Scientist: The target is the putative septation protein SpoVG from Eubacteriales: MKVTAKIVAHLSNEGRLKAIATVCLNNEFLITGVRVVECEKGPCVFMPSRKTKSKEYRDICFPITPELHGQIKAAVLGVYHSQGEETVPAE

The starting binder is a nanobody: QLQLVESGGGLVQAGGSLRLSCTASGSTNAMGWFRQGPGKEREFVASISTKSGRTLYVDSVKGRFTISRDNAKNTLYLQMNSLKSEDTAVYYCAALTSTDDYYDFHWGKGTRVTVSS

Predicted structure:
Amino acid sequence: MKVTAKIVAHLSNEGRLKAIATVCLNNEFLITGVRVVECEKGPCVFMPSRKTKSKEYRDICFPITPELHGQIKAAVLGVYHSQGEETVPAE
Amino acid sequence: QLQLVESGGGLVQAGGSLRLSCTASGSTNAMGWFRQGPGKEREFVASISTKSGRTLYVDSVKGRFTISRDNAKNTLYLQMNSLKSEDTAVYYCAALTSTDDYYDFHWGKGTRVTVSS
């Protein structure tokens, strides 16, 4: 399984949600809304979720094998750390 | 509830420039631009963190596009220089509001940019 990731937004440092990412599987399937959240032992990766009518959040998609879970986490955190200090110059 | 109002689209010749604007009706944690070209999926263009000003760009626009924000006016800008025909798309303003570990994504109606040769 080829897994690649990109960061599409960084958020302010005041909240726990730090970034929004996309994950592409085999260059064929794009998962949007992947979250990078500051957890107690460092950044965590959470799958996209939606708020239900009962006001609970539920993942809309998720890996069902530990291998894919590890690949997604590694891909997202890899780009998160490499892009965490980048500033693109104006002009 | 959050409303995004875009402006600045139009027809321009290749090599020309346009400036897109987007005003948000309330607080945001990040804002950005996406675009959808003919026959293509919507793609990320650029984003800016509302408080830190940290920016991200897709590689195809680096050096040509500049995202910026006027915090006092709650307005997002995209300065597009050296436009190419492949930049022809509907450009959507996007905003992100965050609560705890979750977020809401908000979209504008889009503004059309056409780059002629």
């Amino acid at each position: 399984m080829k897994v690649t990731a990109k960061i599409v937004a960084h958020l302010s440092n005041e909240g726990r949600l730090k970034a929004i990412a996309t994950v592409c599987l085999n260059n064929e399937f794009l998962i949007t809304g992947v979250r990078v959240v500051e957890c107690e032992k460092g950044p965590c990766v959470f799958m996209p979720s939606r708020k239900t009518k009962s006001k609970e959040y539920r993942d809309i998609c998720f890996p069902i094998t530990p291998e894919l879970h590890g690949q997604i986490k590694a891909a997202v955190l890899g780009v998160y750390h490499s892009q965490g200090e980048e500033t693109v110059p104006a002009e | 509830q959050l409303q995004l109002v875009e402006s600045g689209g139009g027809l321009v010749q290749a090599g020309g420039s346009l400036r897109l604007s987007c005003t948000a009706s309330g607080s945001t944690n990040a804002m950005g631009w996406f675009r959808q070209g003919p026959g293509k999926e919507r793609e990320f263009v650029a984003s800016i963190s509302t408080k830190s000003g940290r920016t991200l760009y897709v590689d195809s626009v680096k050096g040509r596009f500049t995202i910026s924000r006027d915090n006092a006016k709650n307005t997002l800008y995209l300065q597009m220089n050296s436009l190419k025909s492949e930049d022809t798309a509907v450009y959507y303003c996007a905003a992100l509001t965050s609560t705890d570990d979750y977020y809401d994504f908000h979209w504008g109606k889009g503004t059309r940019v056409t780059v002629s040769s």

Where do they meet?

Colleague: Along the target's strand from I7 to L11, the loop that follows, and neighbouring strands bearing I20, R35 and V37. Numbering is sequential along each chain, with no antibody scheme. All structures and binding effects are predicted from modelled interfaces, not measured.

Scientist: Is binding preserved, improved or reduced following A30L in the binder's CDR1?

Colleague: Greatly reduced, in the prediction. A30 only grazes target A9 and H10, and with leucine there is no reliable bound arrangement. There may be little room beside that strand.

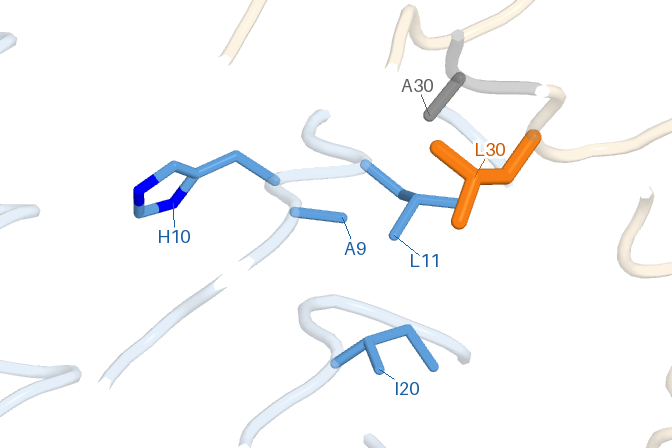
A30L near target A9, H10, L11 and I20, with the old side chain gray, the new one orange and target residues blue. Here and below, any dashes link polar atoms that lie close in one sampled model; the text counts only contacts that most of the models share.

Scientist: Would the S47L variant be preferred over the baseline?

Colleague: No, the baseline is predicted to bind far better. Just before CDR2, S47 hydrogen-bonds to the backbone of target V8 and rests against A9. Leucine is bulkier and its side chain cannot make that bond, which may explain why no convincing complex emerges.

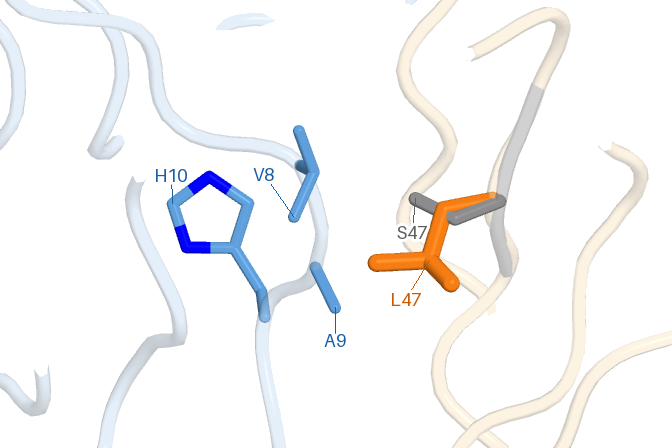
S47L, laid onto the earlier design's pose, beside target V8, A9 and H10.

Scientist: Is binding gained or reduced with S49L plus Y102W?

Colleague: Predicted binding is sharply reduced. Binder S49 in CDR2 skims target H10, L11 and S12, while Y102 in CDR3 lies against target R35 and Y57. With both enlarged, the binder's placement is uncertain. Crowding at either position is plausible.

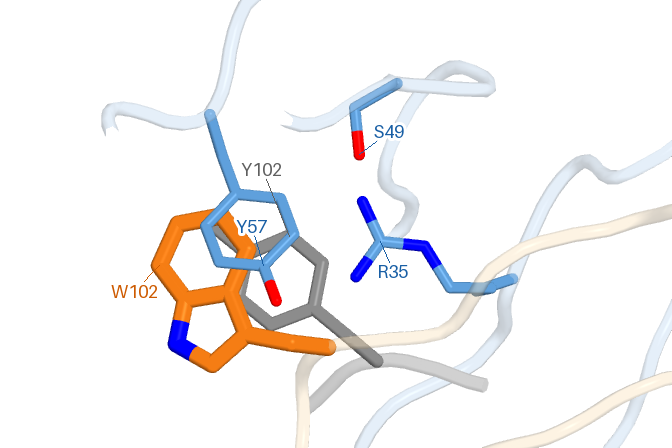
Y102W with target R35, S49 and Y57.

Scientist: Would S49Y with T55Y make the binder better?

Colleague: Probably not; the prediction looks far worse. Binder S49 lies close to the target strand, and T55, at the end of CDR2, brushes target E86. The variant has no dependable pose, perhaps because these light contacts leave too little space for aromatic rings.

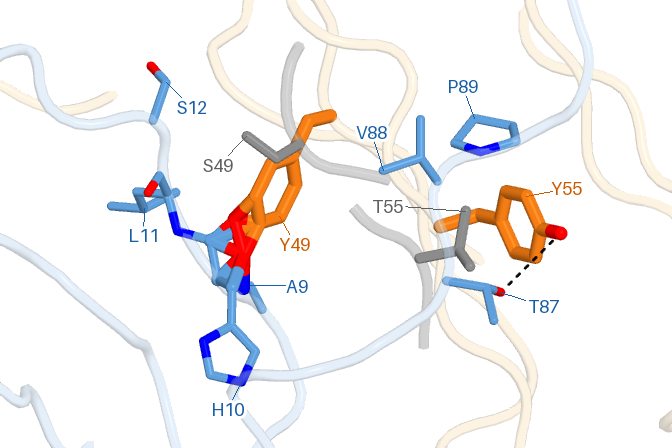
S49Y and T55Y near target A9 to S12 and T87 to P89.

Scientist: What would you anticipate from L56R together with S98N?

Colleague: A steep decline in predicted binding. L56, just past CDR2, covers target I7 through H10, and S98 in CDR3 lightly meets target L11 and L17. The variant cannot be placed reliably. Putting charge or polar bulk against these largely nonpolar surfaces could be costly, though the effects aren't separated.

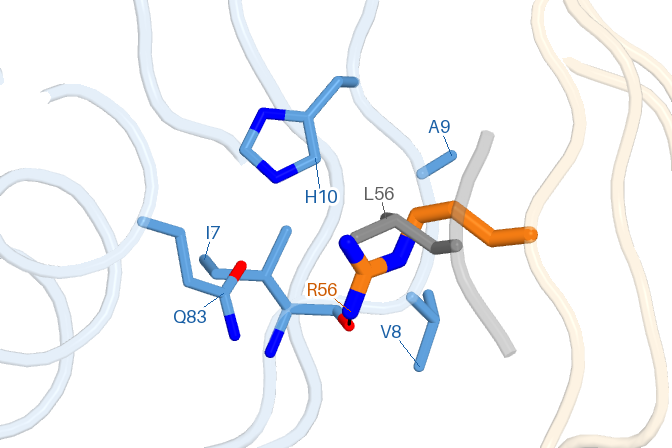
L56R beside target I7 to H10 and Q83.

Scientist: Is a variant with D101Y and Y103F likely to gain or lose affinity?

Colleague: It is predicted to gain, and becomes the baseline. In CDR3, Y101 trades aspartate's salt bridge to target R16 for a hydrogen bond and packing there, keeping the V37 contact and its backbone bond to R35. F103 meets target L17, I20, G33 and R35 just as tyrosine did. A ring may suit arginine's long side chain, and shedding a hydroxyl may suit the greasy patch, but neither mutation can take sole credit.

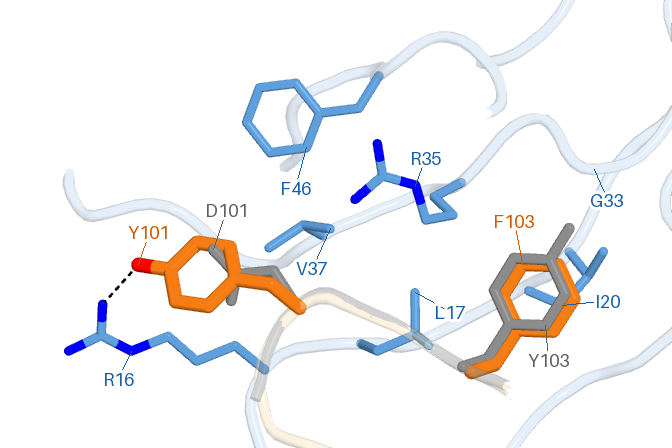
D101Y and Y103F among target R16, L17, I20, G33, R35, V37 and F46.

Scientist: Does S98A preserve, improve or reduce binding?

Colleague: It greatly improves predicted binding and is carried forward. Like serine, alanine only brushes target L11 and L17, now also N13. The clearer changes are elsewhere: binder N29 regains contact with target L11, and the backbones of binder S52 and T99 hydrogen-bond to target S12 and N13, respectively. A small nonpolar residue may let the surrounding loops settle closer.

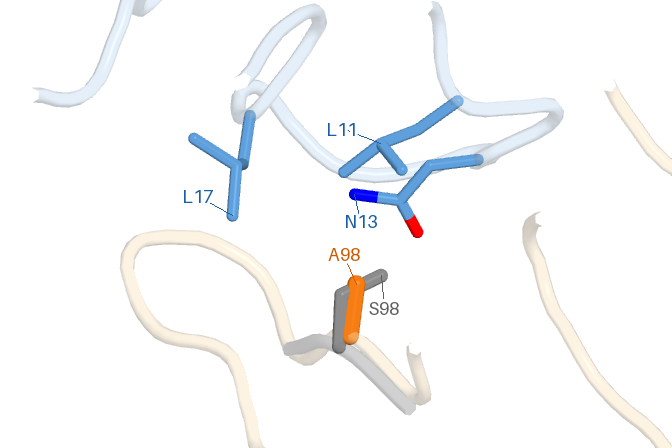
S98A beside target L11, N13 and L17.

Scientist: Would G53R with L96I be preferred over that baseline?

Colleague: Yes, it is expected to bind better, so both mutations stay. Position 53 in CDR2 has no lasting target contact either way. In CDR3, I96 keeps leucine's contact with target L11 but loses I20. Binder S49 gains packing against target L11 and gives up hydrogen bonds to S12. These exchanges don't clearly explain the gain.

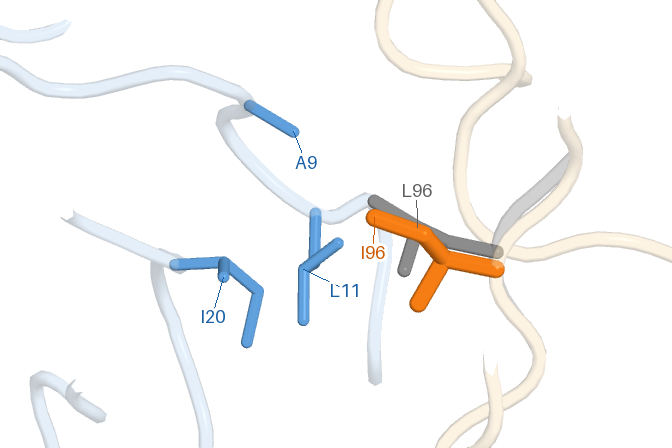
L96I near target A9, L11 and I20.

Scientist: Is binding gained or reduced with N29P and I96P?

Colleague: Heavily reduced, by prediction, with no trustworthy pose. Both original residues lean on target L11, and N29 also hydrogen-bonds to the backbone of target S12. Proline lacks an amide hydrogen and restricts the backbone, so it could distort either binder loop.

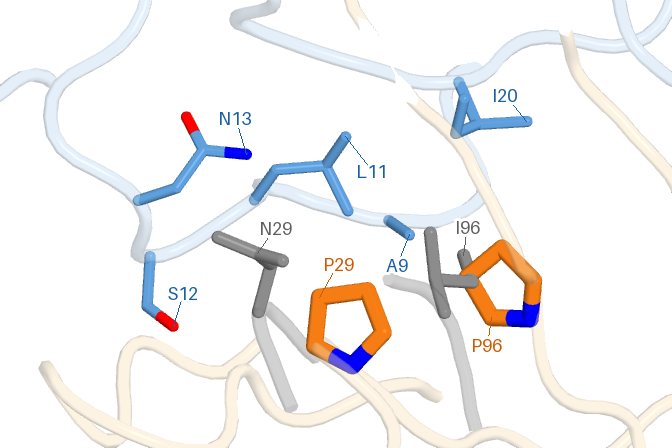
N29P and I96P with target A9, L11, S12, N13 and I20.

Scientist: Would A98E plus F103I improve the binder?

Colleague: Probably not; modelled binding looks far worse, and the bound arrangement is unresolved. Glutamate would bring charge and length beside target L11 and L17, while isoleucine removes the ring spanning target L17, I20, G33 and R35. Either could be responsible.

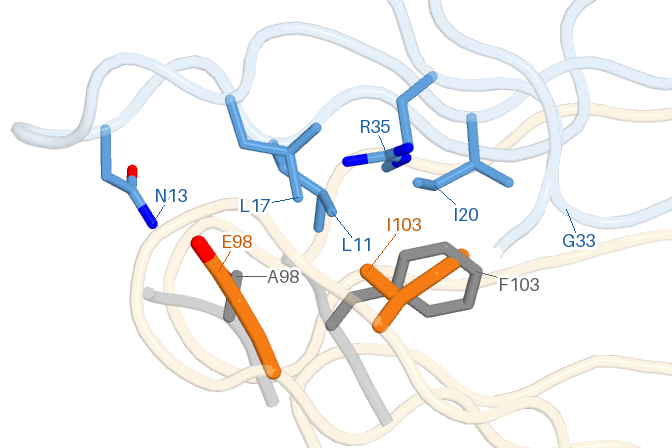
F103I and A98E among target L11, N13, L17, I20, G33 and R35.

Scientist: What outcome would you expect from S47Y with A98Y?

Colleague: A large predicted decline. S47 supplies a hydrogen bond to target V8's backbone, and A98 sits beside target L11, N13 and L17. With tyrosines at both, no credible complex appears, suggesting that at least one site cannot hold a ring.

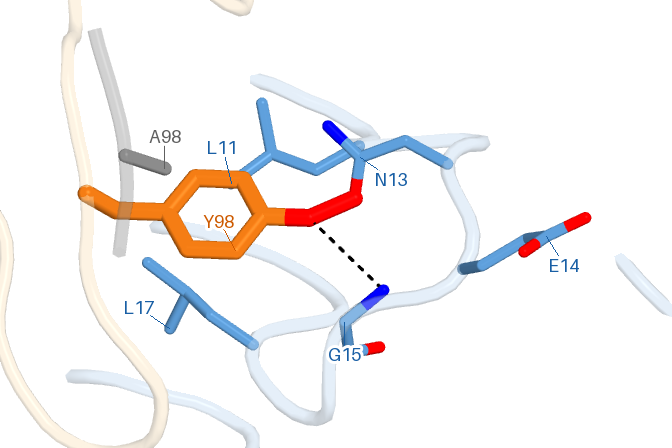
A98Y near target L11, N13, E14, G15 and L17.

Scientist: Assess whether S49T with Y102I is likely to gain or lose affinity.

Colleague: It is predicted to lose a great deal. Binder S49 now nestles against target H10 and L11, and Y102 against target R35 and Y57, whereas the variant's placement is doubtful. Both replacements branch near the backbone, which may fit poorly, and the missing ring may also matter.

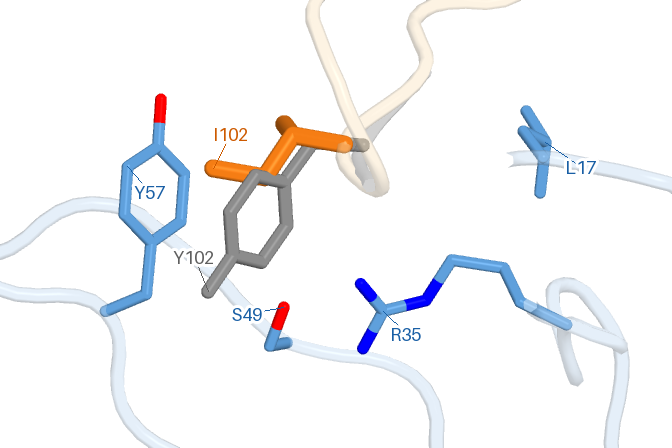
Y102I with target L17, R35, S49 and Y57.

Scientist: Is binding preserved, improved or reduced following D100E?

Colleague: Preserved, as computed, so the baseline keeps aspartate. Either acid at this CDR3 position forms a salt bridge with target R16 and pairs its backbone with those of R16 and L17, which probably explains the tolerance. Glutamate adds contact with target G15 but drops a further hydrogen bond to R16's backbone, and binder R54 loses its bond to target Q83.

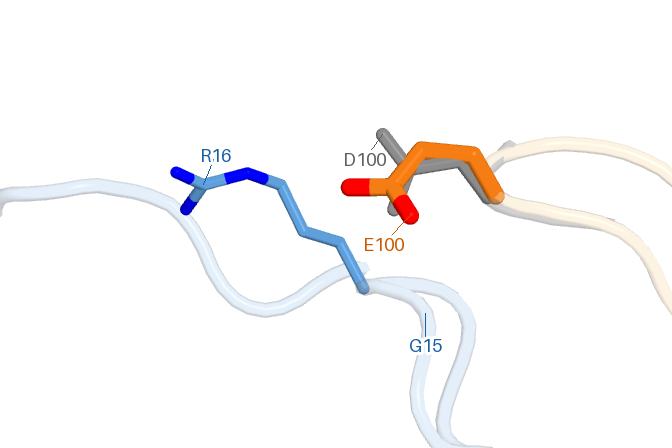
D100E beside target G15 and R16.

Scientist: Would A30V combined with D100E be preferred over the baseline?

Colleague: No, the baseline's predicted binding is far better. V30 presses on target A9 and L11, which alanine only grazed, but binder N29 loses its hold on target L11 and S12. E100 keeps the salt bridge, though not the bonds to target R16's backbone. Since D100E alone is about neutral, valine is the likelier cause, perhaps by displacing its neighbour.

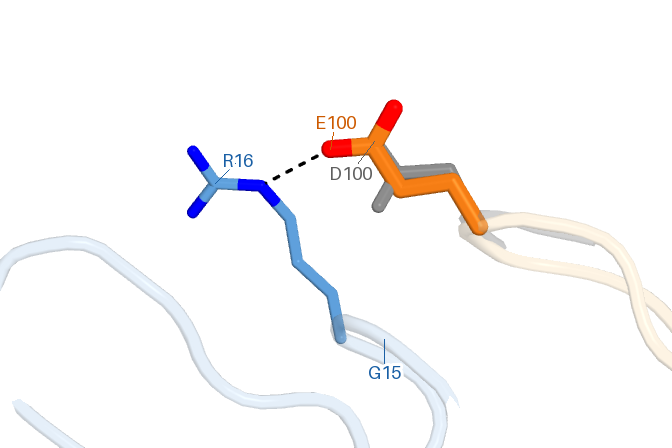
D100E in the paired variant, with target G15 and R16.

Scientist: Is binding gained or reduced with A98Q?

Colleague: Much reduced, according to the prediction. Glutamine reaches target L11 and hydrogen-bonds to L17's backbone, yet binder N29 again loses its contacts with target L11 and S12. The longer side chain seems to make its own contacts at the expense of CDR1's fit.

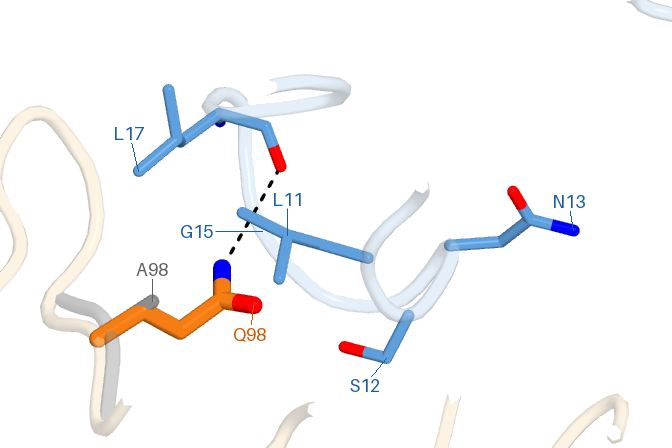
A98Q among target L11, S12, N13, G15 and L17.

Scientist: Would F103Q make the binder better?

Colleague: Probably not; it is predicted to be far worse. Phenylalanine covers target L17, I20, G33 and R35, while glutamine holds no persistent contact. Binder I96 and F105 pick up target I20, and binder K51 forms a salt bridge with target E14, but binder N29, S49 and R54 each lose an interaction. A flexible polar side chain apparently cannot replace the ring on this patch.

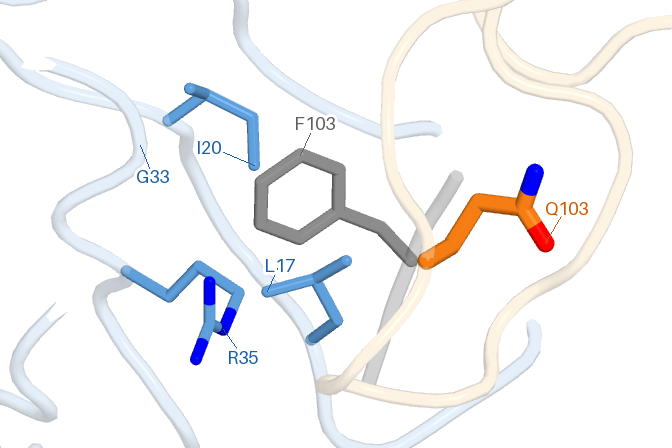
F103Q near target L17, I20, G33 and R35.

Scientist: Which design ranks best overall?

Colleague: The one carrying G53R, L96I, S98A, D101Y and Y103F. Its interface is confidently modelled, and it is predicted to bind far better than the start: QLQLVESGGGLVQAGGSLRLSCTASGSTNAMGWFRQGPGKEREFVASISTKSRRTLYVDSVKGRFTISRDNAKNTLYLQMNSLKSEDTAVYYCAAITATDYYFDFHWGKGTRVTVSS

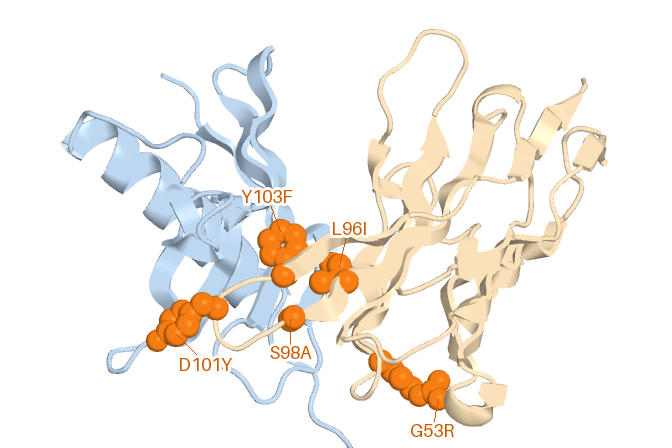
The final complex, with the target pale blue, the binder pale orange and side chains that differ from the start as orange spheres.

Scientist: What does this target want from a binder?

Colleague: The predictions favor small binder residues beside the target's strand and following loop: alanine at 30 and 98, and serine at 47 for its hydrogen bond to target V8. They also favor an aromatic ring at binder 103, over target L17 and I20, and accept either acid at 100, opposite target R16.

Paired mutations give more tentative support to keeping binder N29 and S49 near target L11 and S12, nonpolar L56 and I96 along the strand, and tyrosines at 101 and 102 against the target's R16 and R35.

They argue against bulk at binder 30, 47 and 98, a flexible polar residue at 103, and paired prolines at 29 and 96. A new contact is worth little in these models if it costs the binder its surrounding fit, especially N29's hold on the target.